Scientist: The surface this nanobody covers is mostly helical, with nonpolar side chains among charged and polar ones. It belongs to a NIF system FeS cluster assembly NifU N-terminal domain-containing protein from Candidatus Paceibacterota.

The target is: MDDLYHEELLEAARNPHNKGQLPDADLSSPPATNSCGDSCHIFLKLSDDKRSISTLSWEGTGCVISTASLSLLSDHIRGKKVIEVLAWDEQTLLGWLGIESFSTARKKCLLLGLNTVQKLLAKT

The starting nanobody is: QVQLVESGGGLVQAGGSLRLSCAASGATFSRFVMTWFRQAPGKEREFVAAVTPSNGFTTYLPSVKGRFTISRDNAKNTVYLQMSSLKPEDTAVYYCGGLRVSPDPSLPPIEYWGQGTQVTVSS

A model of the two together, with the target as the first chain:
């Protein structure tokens, strides 16, 4: 499977959305890494009742897949309820990309951002 | 037909323990956030605990954190709530819930609820 040539993945990686720090974030993660050497730092702004996500901003370095995943995650999460975001999984992210499956190594890159967000939300 | 069936409720003395079970049938729940909610008489339904499908993270109502533990066994399609150090204020009907992303992103999440099991904590 030639997932690296998919237009949505390449576009998201080359023009990442919502990259940057968020000084007034309600929640921020410590820097997170995976065994592939990707890293990210997640910043969340929540709604007033704390049940929805207003904004996700992020910093990080990594491969095409991790960068694209963070970019798409930051767009899709806006306005979503926390409990709904906690239900997201690998298949959710693959659906955004129009990709049926990834290798085990590429799954780590795909999931770094989502796992970081869900871990941050679960601690609150 | 999809069903969530709670069991393990009952009467227990304050300080005691109970383990609630939620057996799911009619669908595989490995992709669902599994939840417990509770409702005391005259009060609104209150979130108790959740466990995520992809990585097993758990979250809890602050007043039960450290006393209650949610867990899931995907092989048995079952979710548990281990309750310890029970207090009279934990008295409620406990509901198991499941929520997943709809395959159609324009549709709301898919939700299922059980019928509930009564937990009564006597002083």
């Amino acid at each position: 499977m030639d997932d690296l040539y998919h237009e949505e993945l390449l576009e998201a990686a080359r023009n990442p959305h919502n990259k940057g720090q968020l000084p007034d974030a309600d929640l921020s993660s410590p820097p997170a890494t995976n065994s592939c050497g990707d890293s990210c730092h997640i910043f969340l702004k929540l709604s007033d009742d704390k049940r929805s996500i207003s904004t996700l901003s992020w910093e990080g370095t990594g491969c095409v897949i991790s960068t694209a995943s963070l970019s798409l995650l930051s767009d899709h999460i806006r306005g979503k309820k926390v409990i709904e975001v906690l239900a997201w999984d690998e298949q959710t992210l693959l659906g955004w990309l129009g990709i049926e499956s990834f290798s085990t190594a590429r799954k780590k890159c795909l999931l770094l951002g989502l796992n970081t967000v869900q871990k941050l939300l679960a601690k609150t | 037909q999809v069903q969530l069936v709670e069991s393990g409720g009952g009467l227990v003395q304050a300080g005691g323990s109970l383990r609630l079970s939620c057996a799911a049938s009619g669908a595989t729940f490995s992709r669902f956030v599994m939840t417990w909610f509770r409702q005391a008489p005259g009060k609104e339904r209150e979130f108790v605990a959740a466990v995520t499908p992809s990585n097993g993270f758990t979250t809890y109502l602050p007043s039960v954190k450290g006393r209650f533990t949610i867990s899931r066994d995907n092989a048995k399609n079952t979710v548990y709530l281990q309750m310890s150090s029970l207090k009279p204020e934990d008295t409620a009907v406990y509901y198991c819930g499941g929520l997943r992303v709809s395959p159609d992103p324009s549709l709301p999440p898919i939700e299922y609820w059980g019928q509930g099991t009564q937990v009564t904590v006597s002083s």

Colleague: Every structure and binding verdict here is computed, not measured. Numbering runs sequentially along each chain, without an antibody scheme, and all substitutions are in the binder.

Scientist: Does S54T/R100D/V101F compromise predicted recognition of the target?

Colleague: Yes, severely. In CDR3, V101 originally rests against target A87 and W88, while binder S54 and R100 only graze the surface. The mutant cannot be placed reliably, so no single substitution takes the blame.

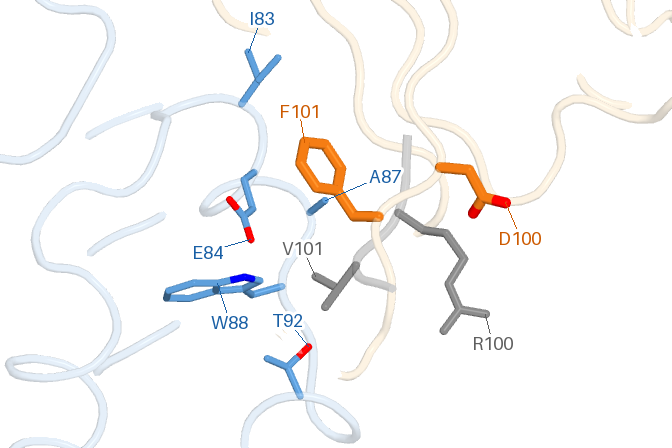
V101F and R100D near target E84, A87 and W88, with old side chains gray, new ones orange and target residues blue. Here and below, any dashes link polar atoms that lie close in one sampled model; some don't hold up in repeat predictions, and the text doesn't count them.

Scientist: Would F57Y make a stronger or a weaker candidate?

Colleague: Neither; it is predicted to be equivalent, so we keep the start. This CDR2 ring, with its added hydroxyl, still meets target Q118 and K119, though no longer A122.

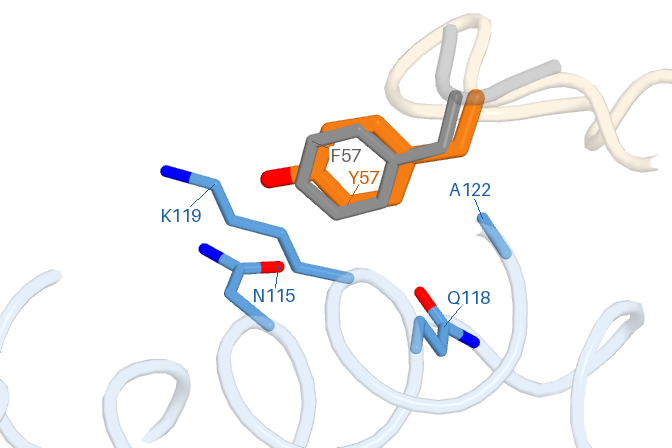
F57Y near target Q118, K119 and A122.

Scientist: Does V33A/L107E retain less predicted affinity than the running best?

Colleague: No, it holds more and becomes the running best. In CDR1, alanine keeps target A87 but gives up L86, and binder position 107 has no lasting contact either way. Binder L99, V101 and P103 gain contacts with target A87, E84 and T92, respectively. The smaller residue may let CDR3 settle closer, but neither substitution is tested alone.

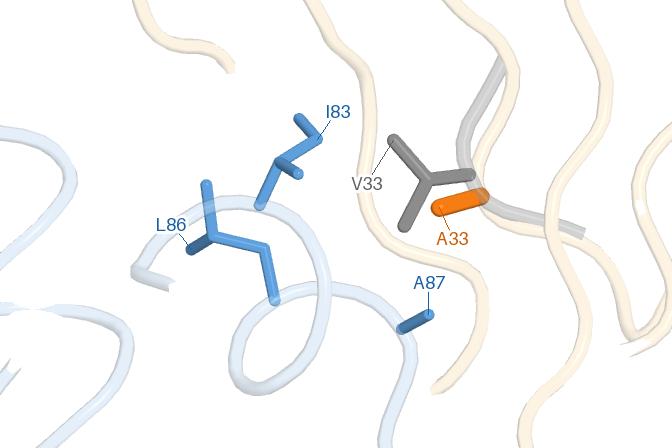
V33A near target I83, L86 and A87.

Scientist: Does T52I/P53S/F57L strengthen the binder's hold?

Colleague: No, predicted binding gets much weaker. Isoleucine adds target Q118, but serine only brushes A87, and leucine keeps just K119 from the ring's contacts with target N115, Q118, K119 and A122. CDR3 loses contacts too, suggesting that these CDR2 changes disturb the wider fit.

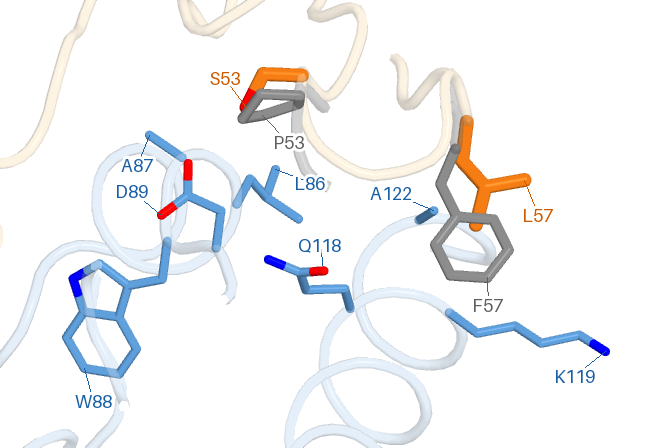
F57L and P53S near target A87, Q118 and K119.

Scientist: So if I introduce R100Y, does binding go down?

Colleague: No, it is predicted to go up, and the substitution is carried forward. Neither the charged arginine nor the aromatic tyrosine steadily touches the target. Binder P105 gains target G95, while V101 and P103 lose target E84 and T92, so the benefit may come from reshaping CDR3.

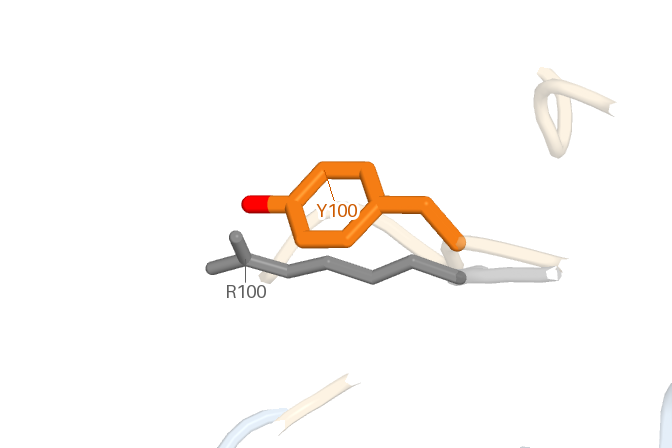
R100Y, with no target residue close enough to draw.

Scientist: Would the binder bind better or worse after P53L?

Colleague: Much worse, by prediction. Proline sits against target A87, whereas leucine finds no stable partner. Despite new contacts elsewhere, binder N55 and T59 lose their hydrogen bonds to target N115 and the A122 backbone. In this background, proline's rigidity may help position CDR2.

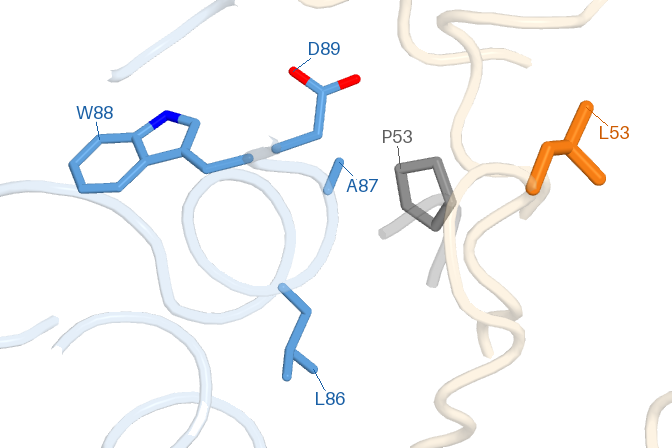
P53L near target L86, A87 and D89.

Scientist: Does R31H/S54Y/F57W compromise recognition?

Colleague: Yes, predicted recognition suffers greatly, and no dependable complex emerges. Beforehand, binder R31 forms a salt bridge with target D89, S54 touches that same aspartate, and F57 meets target Q118 and K119. Losing the positive charge or crowding the surface with larger rings could each contribute.

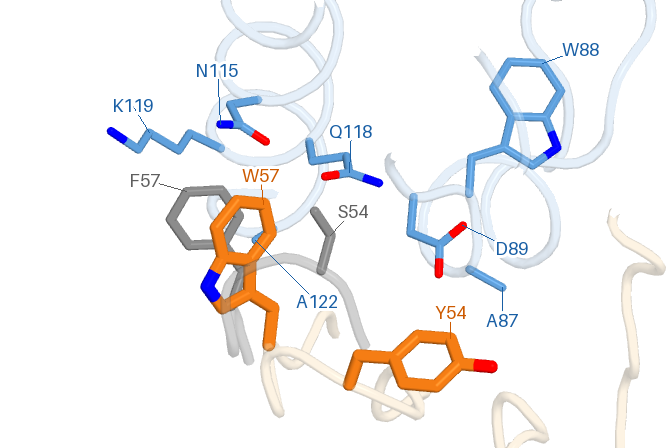
F57W and S54Y near target D89, Q118 and K119.

Scientist: Would F32I/P53L/P108K be a stronger or a weaker candidate?

Colleague: Stronger, the prediction suggests, making it the running best. Leucine only skims target L86, A87 and D89, but binder S54 gains a hydrogen bond to target N115, N55 packs against that residue, and T52 reaches target Q118. Some CDR3 contacts go. Binder positions 32 and 108 lack steady contacts before and after, yet P53L alone does badly, so one or both partners presumably help indirectly.

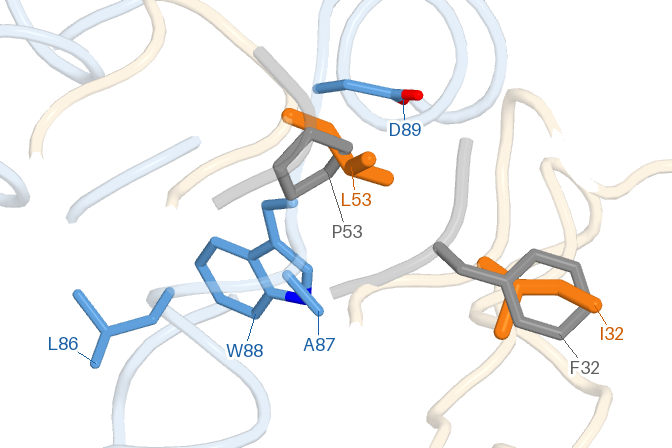
P53L and F32I near target L86, A87 and D89.

Scientist: Does F57E retain less affinity than the running best?

Colleague: No, it is expected to retain about the same, and F57 stays. Glutamate trades target N115 and Q118 for A122 while keeping K119. Its negative charge near that lysine might offset the lost ring, though no salt bridge appears.

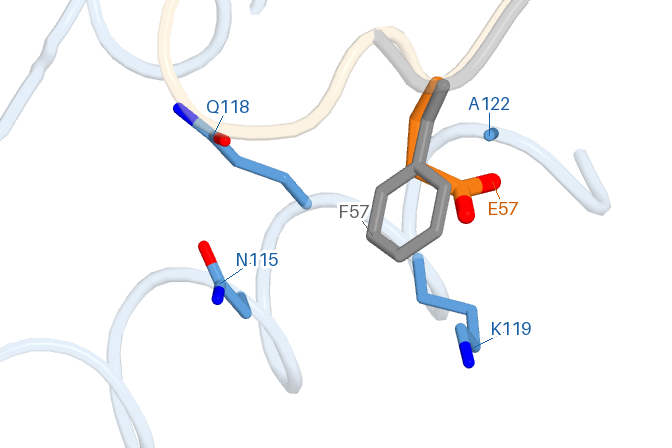
F57E near target N115, K119 and A122.

Scientist: Does T52I/T59P/P103I strengthen the hold on the target?

Colleague: No, modelled binding gets far weaker. Binder I52 loses target Q118, and P59, lacking both a hydroxyl and a backbone NH, loses the hydrogen bond to target A122. Binder F57 also slips off target N115 and Q118. Gains such as I103 against target Q91 apparently cannot compensate.

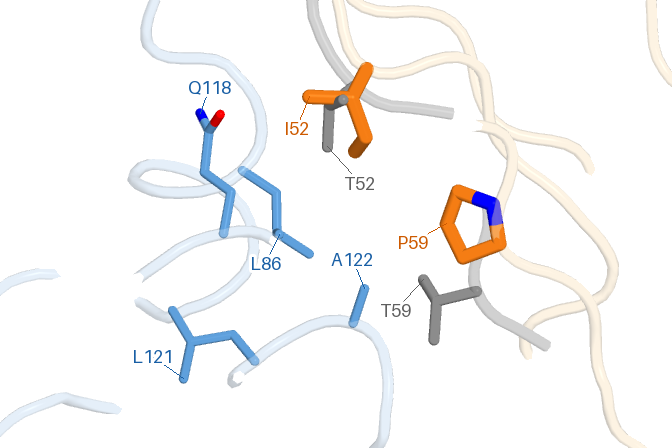
T52I and T59P near target L86, Q118 and A122.

Scientist: If I introduce S54D/N55L, does binding go down?

Colleague: Yes, predicted binding drops sharply. Both original CDR2 residues hydrogen-bond to target N115, and the mutant has no trustworthy placement. Leucine's side chain cannot form such a bond, and aspartate might be repelled by nearby target D89.

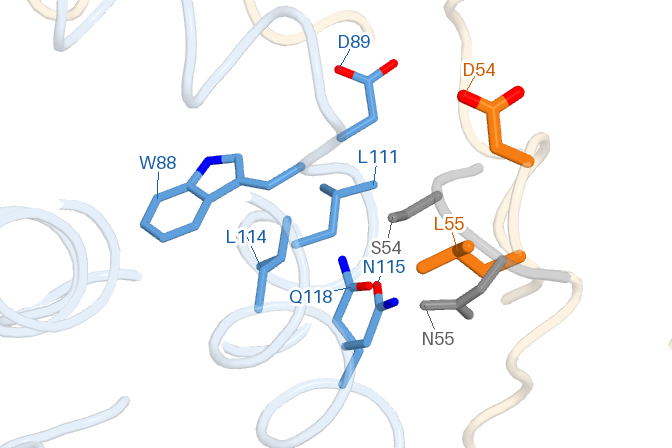
S54D and N55L near target D89, N115 and Q118.

Scientist: Would it bind better or worse after T52Q/P105Y?

Colleague: Far worse, as computed, with no convincing bound arrangement. In the running best, T52 fits against target L86 and Q118, and P105 against target W96. Both replacements are larger, so either might overfill its place.

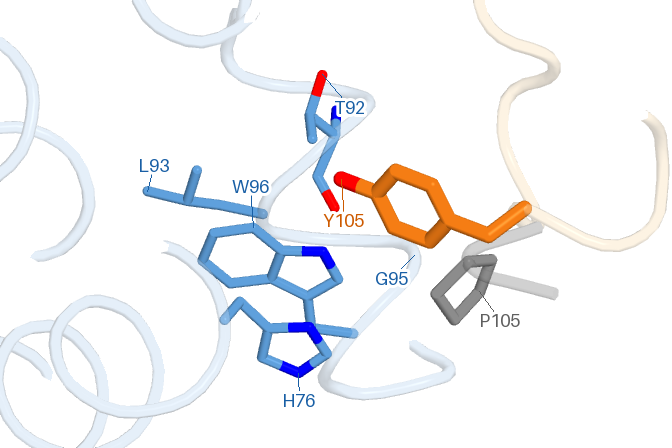
P105Y laid onto the earlier design's pose, near target T92, G95 and W96.

Scientist: Does N55L alone compromise recognition?

Colleague: No, predicted recognition is essentially unaffected, and the running best stands. Leucine loses the hydrogen bond but still lies against target N115, so that bond seems dispensable. This points to S54D, alone or through the pairing, as the trouble in S54D/N55L.

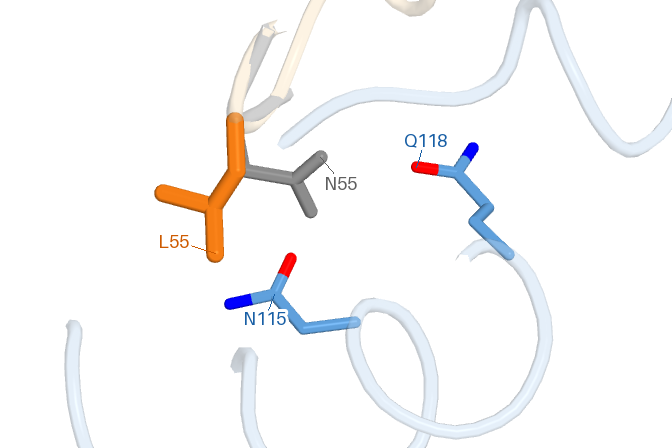
N55L near target N115 and Q118.

Scientist: Would S54E/N55T/V101Q be a stronger or a weaker candidate?

Colleague: Much weaker in the prediction, which cannot settle on a complex. It replaces both hydrogen-bond partners of target N115 and makes the valine against target W88 polar. An acid at binder position 54 is again suspect, but is not isolated.

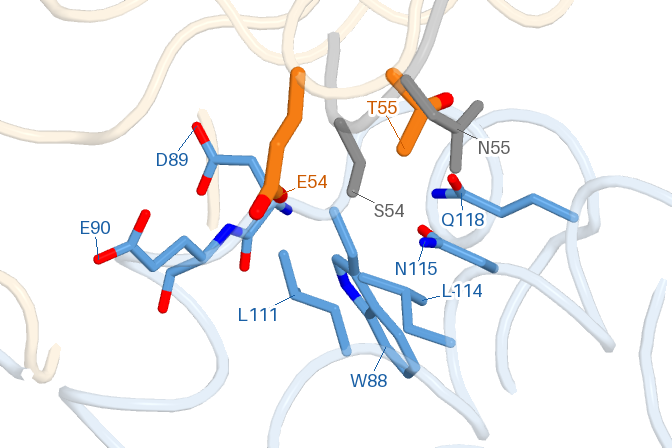
S54E and N55T laid onto the earlier design's pose, near target D89 and N115.

Scientist: Does P109D retain less affinity than the running best?

Colleague: Yes, far less predicted affinity, with no reliable placement. This CDR3 proline rests against target E84. Aspartate would bring like charges together and free up the backbone, and either effect could explain the loss.

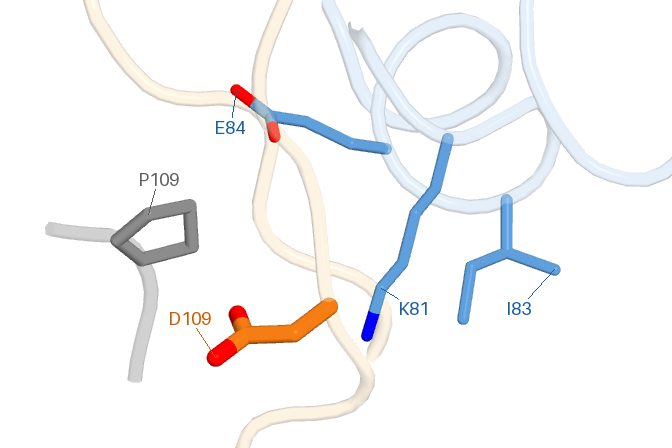
P109D laid onto the earlier design's pose, near target K81, I83 and E84.

Scientist: Does N55E/V101M strengthen the binder's hold?

Colleague: No, computed binding gets much weaker, and the new contacts are uncertain. Binder N55 normally bonds to target N115, and V101 touches target W88. Position 55 accepts leucine but may not accept a charge, or methionine may be too long beside the tryptophan.

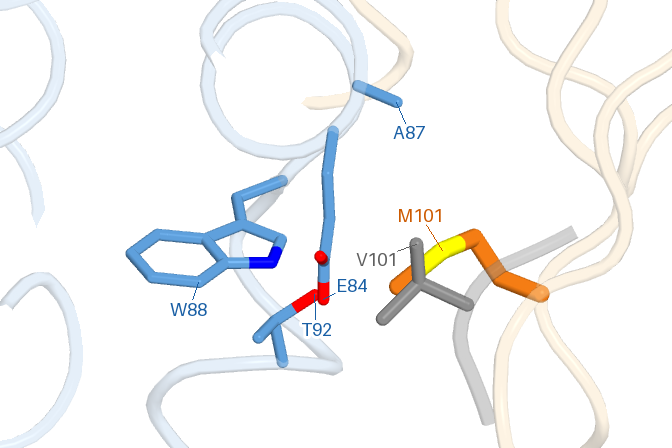
V101M near target A87, W88 and T92.

Scientist: So with T52I/T58K/L99I, does binding go down?

Colleague: Yes, it is predicted to drop steeply. Binder I52 loses target L86, K58 finds no steady partner, and I99 swaps target A87 for I83 while keeping E84. Despite gains elsewhere, binder F57 loses target N115 and Q118. Every mutant containing T52I fares badly, though it never appears alone.

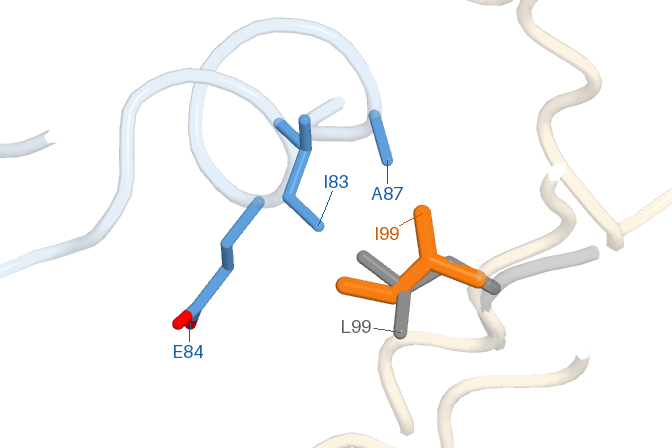
L99I near target I83, E84 and A87.

Scientist: Which design is best overall?

Colleague: The one carrying F32I/V33A/P53L/R100Y/L107E/P108K, which has a confidently modelled interface and is predicted to bind far better than the start.

Its sequence is: QVQLVESGGGLVQAGGSLRLSCAASGATFSRIAMTWFRQAPGKEREFVAAVTLSNGFTTYLPSVKGRFTISRDNAKNTVYLQMSSLKPEDTAVYYCGGLYVSPDPSEKPIEYWGQGTQVTVSS

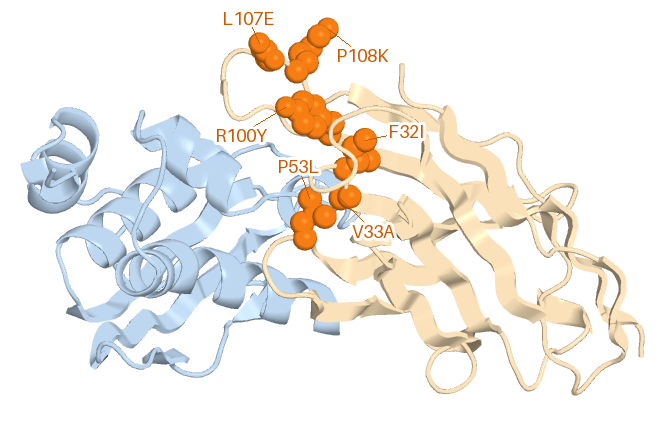
The whole final complex, with the target pale blue, the binder pale orange and side chains that differ from the start as orange spheres.

Scientist: What does this target want from a binder?

Colleague: The predictions favor nonpolar CDR3 contacts: L99 against target E84 and A87, V101 against target W88, and prolines 105 and 109 against target W96 and E84. In CDR1, a small A33 meets target A87. Binder R31 and framework E44 form salt bridges with target D89 and R51.

In CDR2 they favor small hydroxyl-bearing residues, with T52 against target L86 and Q118, S54 bonding to target N115, and T59 to the target's A122 backbone. Binder position 55 tolerates leucine, and 57 tolerates tyrosine or glutamate in the backgrounds tried. Residues without steady contacts also matter, as Y100 shows, and L53 is favored only alongside F32I/P108K.

They argue against aspartate at binder position 109 and probably acids at 54. Larger residues at 52 and 101 also look risky, though that evidence comes entirely from combined substitutions.